The target was an acyl-CoA thioesterase from a Myxococcales bacterium. The binding site spanned two helices, a stretch of strand and nearby loops.

Target sequence: MPFVHPMQVRFADTDAQGHMYFANYLTFCDEALAAYMRHIGVPWQALVESGVDMFYRGAKCDYRGSATFEETVSIETRISRIGESSVTSSYVMRDAAGEVLAEAELTSVCVDPKTRQKVRVPDALRDAVAGFEGTP

The starting design was a 79-residue minibinder: GKYETLEGPLYYLQAFKYFRFLRNAKNDPEKRKEIIERFKEIMGDEIKELKKAARETKNPLWRKLYEQTIEETEAVLNS

Co-folded model of the target and the binder:
């Protein structure tokens, strides 16, 4: 079963025409990833407290439509790949009618947050993702 | 569809993540203190990159995003 996170578009998320800023699709993806991490039992805050953070290194987004103020969008979220130090998360954002608004991919690197040095993806995260997604 | 590589640093997403941590800890002053200290460690140099991106971008929507992030970051850094 895919993980889907609902979010309501707020006034602060929109431009003067009432449409969501395209860069806010990525901030919505960040929120959805945080919810995904909680769902699989590895909340992001707990990961950081254990000494490992994930820094975003790359992003791809295909914008196909726009959401408007007070619309609820759904964000299908999965971790689609885990490398030695990297994590790729993939997103499909849909409007209430089910039409695709955006597809995105964020690449993150696990680091020691104090030194910024790359570290291995923690086994706790790797195992939780494998248990939820199968082998990514 | 078409994919785009984002112009400039993705540090605004790092900032947004920490703003969320602060919202989640609004009733926990000790946890808020820890979050703010770590945010200062992370964003101390990165705010310079955001300011550079805001000056250099030719896209007004990205400029607005960077400027808003800088403003909110500075509010946390001064707290």
């Amino acid at each position: 079963m895919p993980f889907v996170h609902p979010m309501q578009v707020r006034f602060a998320d929109t431009d003067a025409q009432g449409h969501m800023y395209f860069a806010n699709y990525l901030t919505f993806c960040d929120e959805a990833l945080a919810a995904y991490m909680r769902h699989i039992g590895v909340p992001w805050q707990a990961l950081v407290e254990s000494g490992v953070d994930m820094f975003y290194r790359g992003a791809k987004c295909d914008y196909r439509g726009s959401a408007t103020f007070e619309e609820t969008v759904s964000i299908e979220t999965r971790i689609s790949r885990i490398g030695e130090s990297s994590v790729t998360s993939s997103y499909v954002m849909r409007d209430a009618a089910g039409e695709v608004l955006a597809e995105a991919e964020l690449t993150s690197v696990c680091v020691d947050p104090k030194t910024r040095q790359k570290v291995r993806v923690p086994d706790a995260l790797r195992d939780a993702v494998a248990g939820f997604e199968g082998t990514p | 569809g078409k994919y785009e590589t984002l112009e400039g640093p993705l540090y605004y997403l790092q900032a947004f993540k920490y703003f969320r941590f602060l919202r989640n800890a609004k009733n926990d002053p000790e946890k808020r203190k820890e979050i703010i200290e770590r945010f200062k460690e992370i964003m101390g140099d990165e705010i310079k990159e955001l300011k550079k991106a805001a000056r250099e971008t030719k896209n007004p929507l990205w400029r607005k995003l960077y400027e808003q992030t800088i403003e909110e970051t500075e509010a946390v850094l001064n707290s």

Its opening strand paired with the target's strand, its first helix crossed the middle of the site, and its second and third helices covered the flanks. All structures and outcomes here were computed, and none was checked by experiment. Each trial mutated the template, meaning the best binder so far.

Trial 1 combined Glu34→Leu in the second helix with Leu61→Gln in the third, and predicted binding improved. Glu34 had lacked a steady partner, whereas leucine rested against target Glu49. Position 61 stayed against target Tyr21. The new packing may have helped, though neither mutation was tested alone. Both were kept.

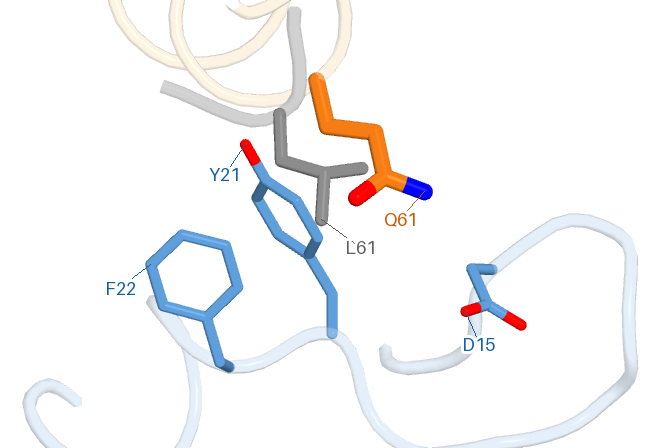
Leu61→Gln beside target Asp15, Tyr21 and Phe22, with the old side chain gray, the new one orange and the target blue. Here and below, any dashes link polar atoms that lie close in one sampled model; the discussion ignores those that don't recur across predictions.

In trial 2, Phe16→Tyr in the first helix improved predicted binding. The ring still lay across target Thr27, Asp30 and Glu31, and its added hydroxyl hydrogen-bonded to that glutamate. Tyrosine probably suited this acidic patch by adding a donor without sacrificing packing. It joined the template.

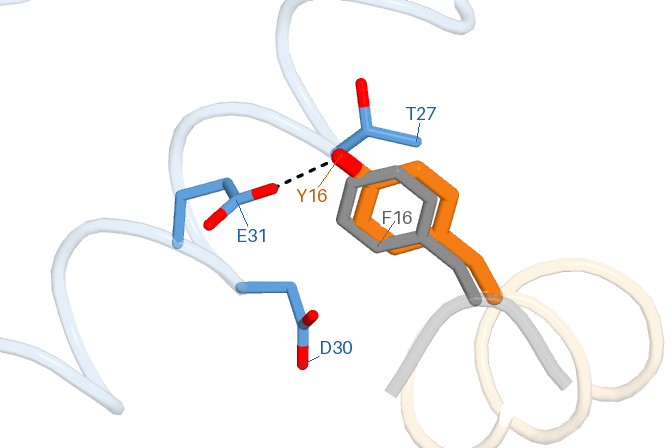
Phe16→Tyr with target Thr27, Asp30 and Glu31.

Trial 3, Asn24→Glu in the first helix, left predicted binding unchanged. Asparagine had only grazed target Gln45, while glutamate formed a salt bridge with target Arg38. Packing lost elsewhere may have offset the gain, and the template stayed as it was.

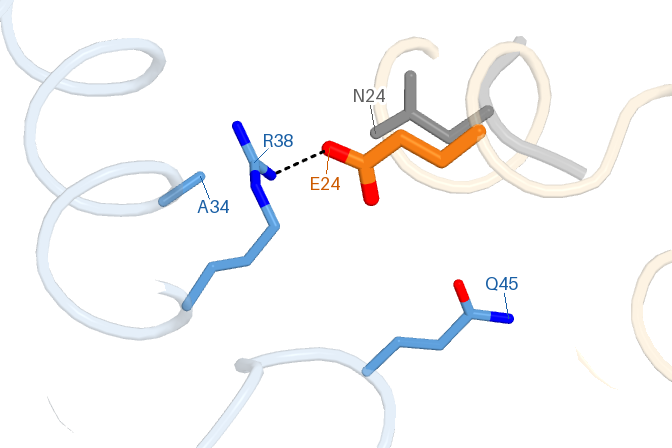
Asn24→Glu near target Ala34, Arg38 and Gln45.

Trial 4 paired Glu4→Arg in the strand with Tyr12→Gly in the first helix, sharply reducing predicted binding. Arginine reached target Phe22, but glycine gave up the tyrosine's contact with target Thr27. Glycine also tends to destabilize helices, making it a plausible cause.

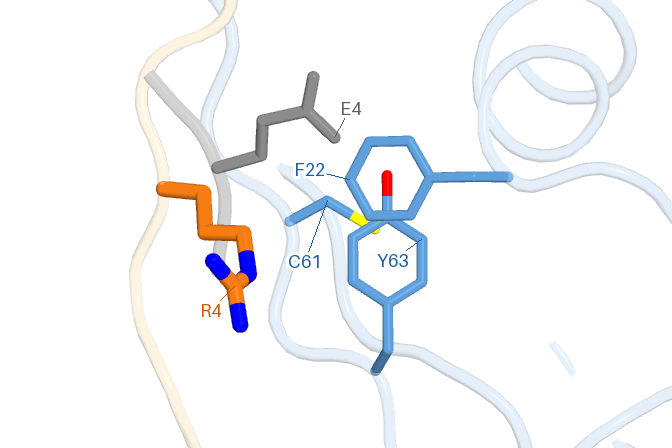
Glu4→Arg beside target Phe22, Cys61 and Tyr63.

With Phe21→Gly in the first helix and Gln68→Glu in the third, trial 5 improved predicted binding. The phenylalanine had touched target Trp44, Gln45 and Val48, whereas glycine hardly reached the tryptophan. Position 68 had no steady partner either way. These contacts do not explain the gain, although binder Tyr18, Lys31 and Leu34 took over the vacated partners. Both mutations were carried forward.

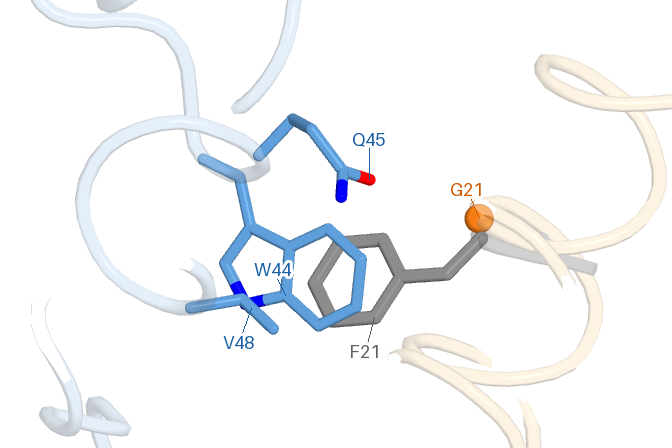
Phe21→Gly with target Trp44, Gln45 and Val48.

Arg20→Asn in the first helix, trial 6, greatly reduced predicted binding. Arginine had formed a salt bridge with target Asp30 and lain along target Glu31 and Ala34. The short, neutral asparagine scarcely reached this patch, suggesting that both length and charge mattered.

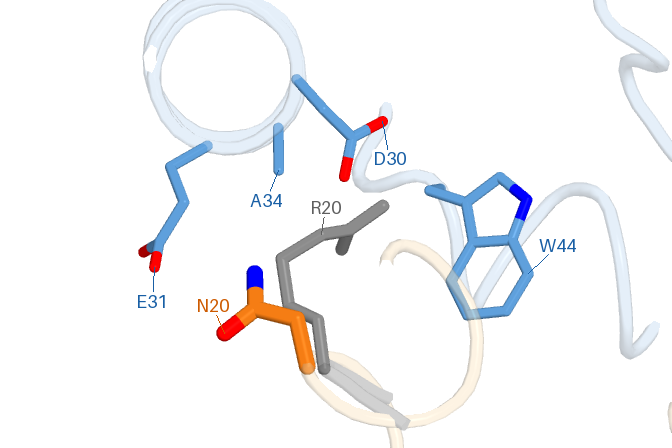
Arg20→Asn near target Asp30, Glu31, Ala34 and Trp44.

Trial 7 introduced Tyr16→Ile and, in the third helix, Leu65→Tyr. Predicted binding was much reduced. The new tyrosine met target Ala23, but isoleucine lost the old ring's broad packing and its hydrogen bond to target Glu31. A branched hydrocarbon was probably a poor match for that polar surface.

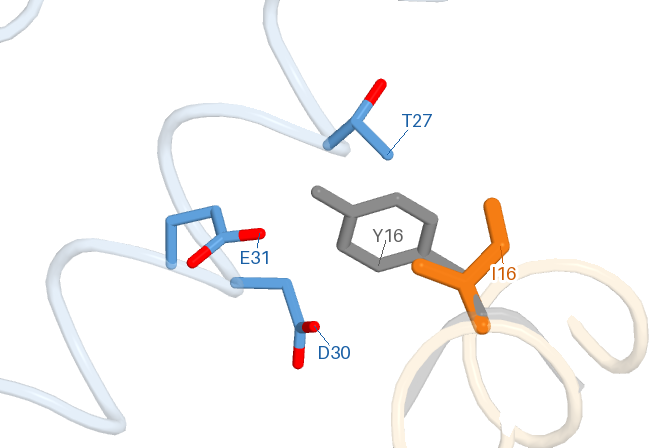
Tyr16→Ile beside target Thr27, Asp30 and Glu31.

Trial 8 spread Tyr3→His, Lys17→His, Arg38→Tyr and Gln61→Arg across the strand and all three helices, and predicted binding was strongly reduced. His17 hydrogen-bonded to target Trp44 and Asp53 but lacked lysine's salt bridge to that aspartate and its bond to the target Met54 backbone. His3 largely let go of target Asp62, Tyr38 gained target Val48, and Arg61 stayed on target Tyr21. No single cause could be isolated.

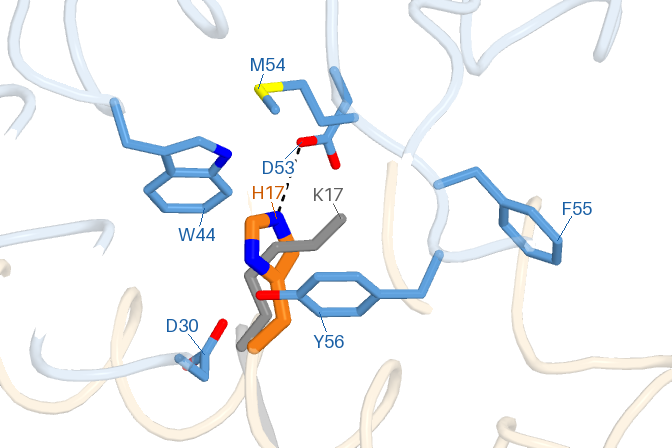
Lys17→His among target Asp30, Trp44, Asp53, Met54, Phe55 and Tyr56.

In trial 9, Tyr16→Arg reduced predicted binding. Arginine kept contact with target Thr27 and formed a salt bridge with target Glu31, but no longer lay against the two acidic side chains. Complementary charge apparently could not replace the ring's fit.

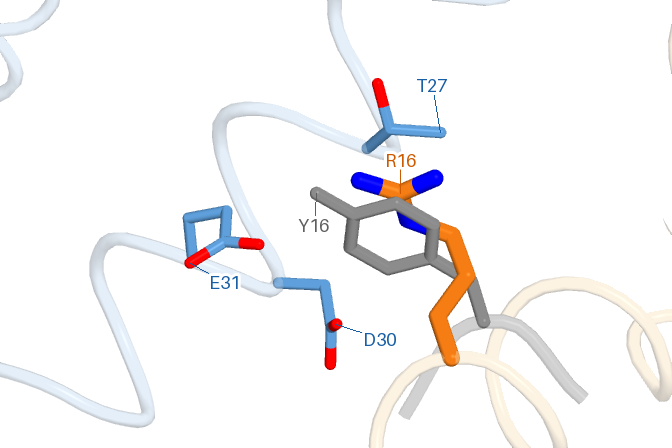
Tyr16→Arg with target Thr27, Asp30 and Glu31.

Trial 10 joined Lys17→Asn to Lys31→Trp in the second helix, with a large reduction in predicted binding. Tryptophan widened a contact with target Gln45 to include target Trp44, Val48 and Glu49. Asparagine hydrogen-bonded to target Asp30 but dropped the links to target Asp53 and Met54. As in trial 8, losing the lysine's reach and charge may have outweighed gains elsewhere.

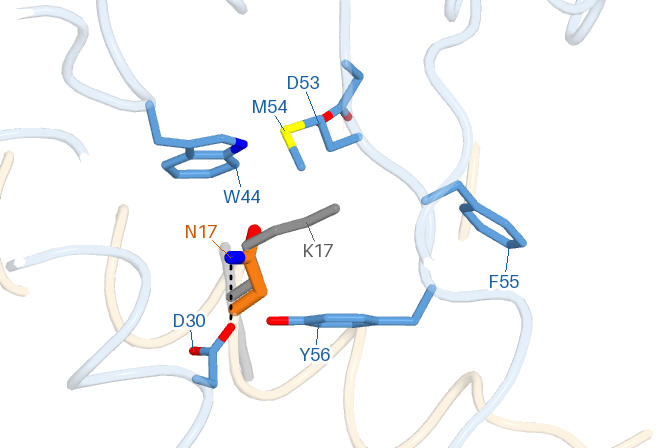
Lys17→Asn among target Asp30, Trp44, Asp53, Met54, Phe55 and Tyr56.

After Pro9→Gln in the first helix and Glu41→Leu in the second, trial 11 showed no change in predicted binding. Position 9 remained marginal to the interface. Leucine preserved the packing against target Pro113 and Lys114, though a backbone hydrogen bond to target Arg116 disappeared. Neither mutation was kept.

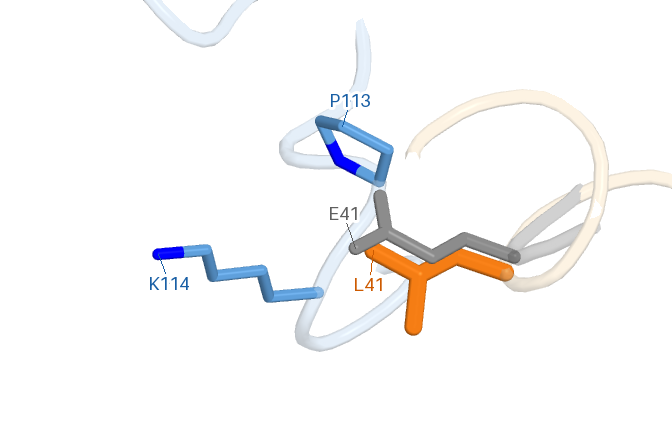
Glu41→Leu beside target Pro113 and Lys114.

Trial 12 placed Leu6→Glu in the loop after the strand and improved predicted binding. Leucine's backbone had paired with target Ala59, while glutamate made no lasting contact. The strand pairing shifted, however, with binder Gly1 and Tyr3 replacing Lys2 and Glu4 opposite target Tyr63 and Cys61. This register, which also set Tyr3 against target Phe22, may have fitted better. The mutation entered the template.

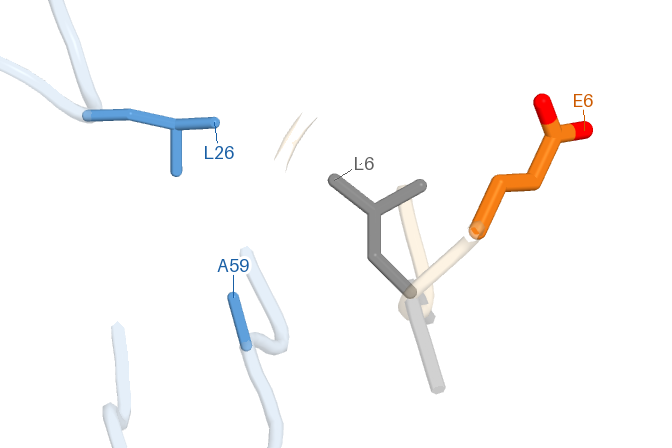
Leu6→Glu near target Leu26 and Ala59.

Tyr3→Asp and Tyr16→Phe together sharply reduced predicted binding in trial 13. Aspartate lost both the packing with target Phe22 and the backbone pairing with target Cys61, and neighboring strand bonds went too. Phenylalanine retained only target Thr27. Both losses probably contributed, since trial 2 had already favored the hydroxyl.

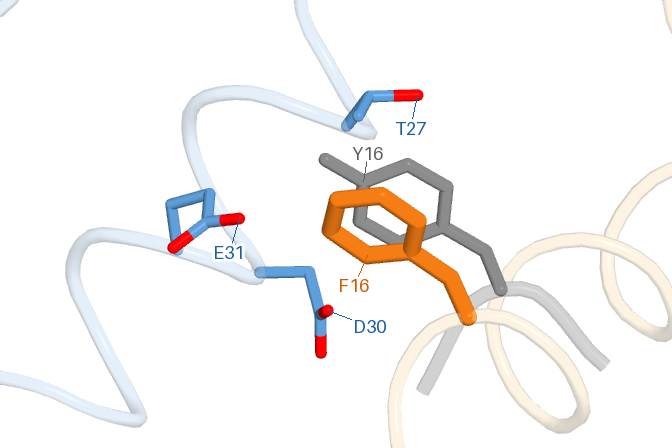
Tyr16→Phe with target Thr27, Asp30 and Glu31.

Trial 14 made the second-helix mutation Ile35→Leu, and predicted binding was unchanged. Both side chains touched target Trp44, with leucine also reaching target Gln45. The two similar hydrocarbons seemed interchangeable, and isoleucine stayed.

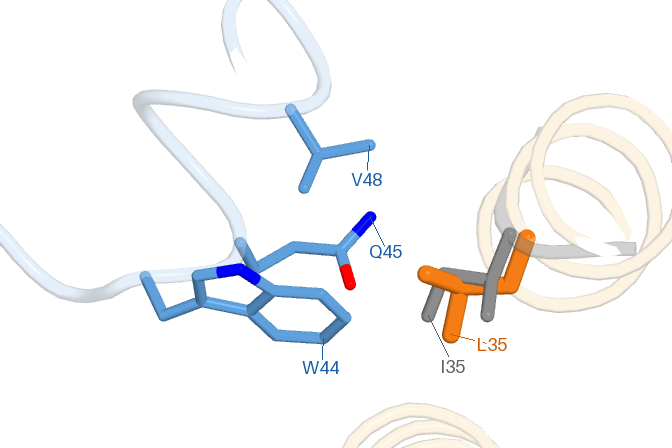
Ile35→Leu near target Trp44, Gln45 and Val48.

Trial 15 combined Tyr18→Leu and Arg20→Tyr in the first helix with Arg38→Asn and Asp45→Glu in the second. Predicted binding was greatly reduced. Position 18 lost its hydrogen bond to target Asp53, although Asn38 gained one. Positions 20 and 45 still touched the target but gave up salt bridges to its Asp30 and Arg116, respectively. Those lost charge pairs offer a likely, unproven explanation.

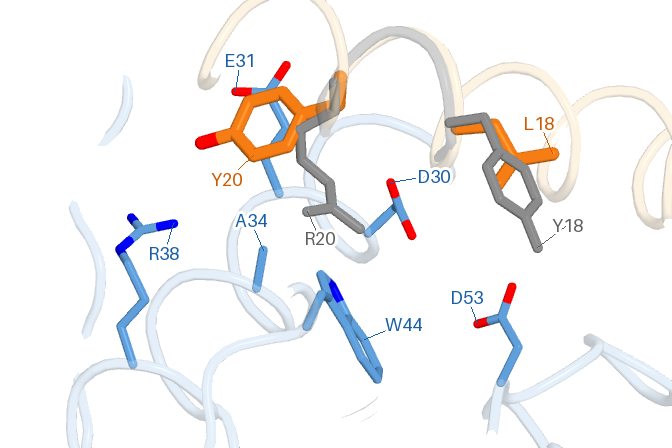
Arg20→Tyr and Tyr18→Leu with target Asp30, Glu31, Ala34, Arg38, Trp44 and Asp53.

With Glu41→Asp in trial 16, predicted binding held steady and the template was retained. The shorter side chain lost contact with target Lys114, while the backbone still bonded to target Arg116. This position appeared fairly tolerant.

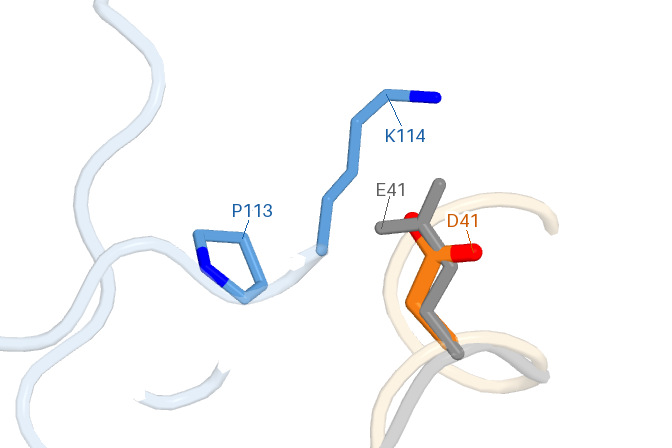
Glu41→Asp beside target Pro113 and Lys114.

Trial 17 brought Asn24→Glu together with Lys31→Leu, Glu41→Leu and Ile42→Val in the second helix, improving predicted binding. Glu24 turned glancing contacts into a salt bridge with target Arg38 and a hydrogen bond with target Gln45, despite sitting near the like-charged target Glu31. Leu31 settled against target Gln45 and Glu49. Leu41 picked up target Pro113, which Val42 released while staying on target Phe55. Glu24 and Leu41 had brought no gain on earlier templates, so the benefit may have come from the other mutations or the combination. All four were kept.

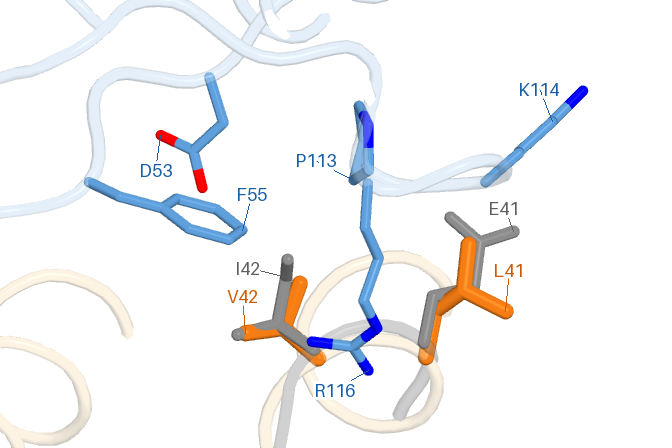
Ile42→Val and Glu41→Leu with target Asp53, Phe55, Pro113, Lys114 and Arg116.

That trial produced the best design overall: GKYETEEGPLYYLQAYKYFRGLREAKNDPELRKLIIERFKLVMGDEIKELKKAARETKNPQWRKLYEETIEETEAVLNS

It carried Leu6→Glu, Phe16→Tyr, Phe21→Gly, Asn24→Glu, Lys31→Leu, Glu34→Leu, Glu41→Leu, Ile42→Val, Leu61→Gln and Gln68→Glu. Its interface was modelled with confidence, and predicted binding was greatly improved over the start.

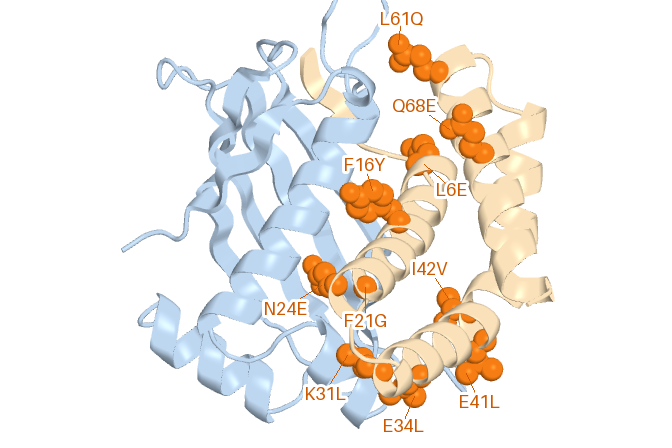
The final complex, with the target pale blue, the binder pale orange and mutated side chains as orange spheres.

The predictions favored a first helix that matched the target's acidic residues in shape as well as chemistry. That meant a hydroxyl-bearing ring at binder position 16 for target Glu31, and long positive side chains at 17 and 20 for target Asp53 and Asp30. Binder Tyr18 also bonded to target Asp53, while Leu10, Tyr12 and Leu13 supplied packing.

On the flanks, the favored design paired its strand with target Ala59, Cys61 and Tyr63, with an aromatic ring at binder position 3 and glutamate at 6. Aliphatic side chains at binder positions 31, 34, 35, 41 and 42 covered the target surface around Trp44, Phe55 and Pro113, and acids at 24 and 45 met target arginines.

The predictions argued most directly against replacing binder Tyr16 or Arg20. Designs that shortened Lys17 or removed the rings at 3 or 12 also fared badly, though always alongside other mutations. Extra contacts at the edges did not rescue designs that lost the central ones.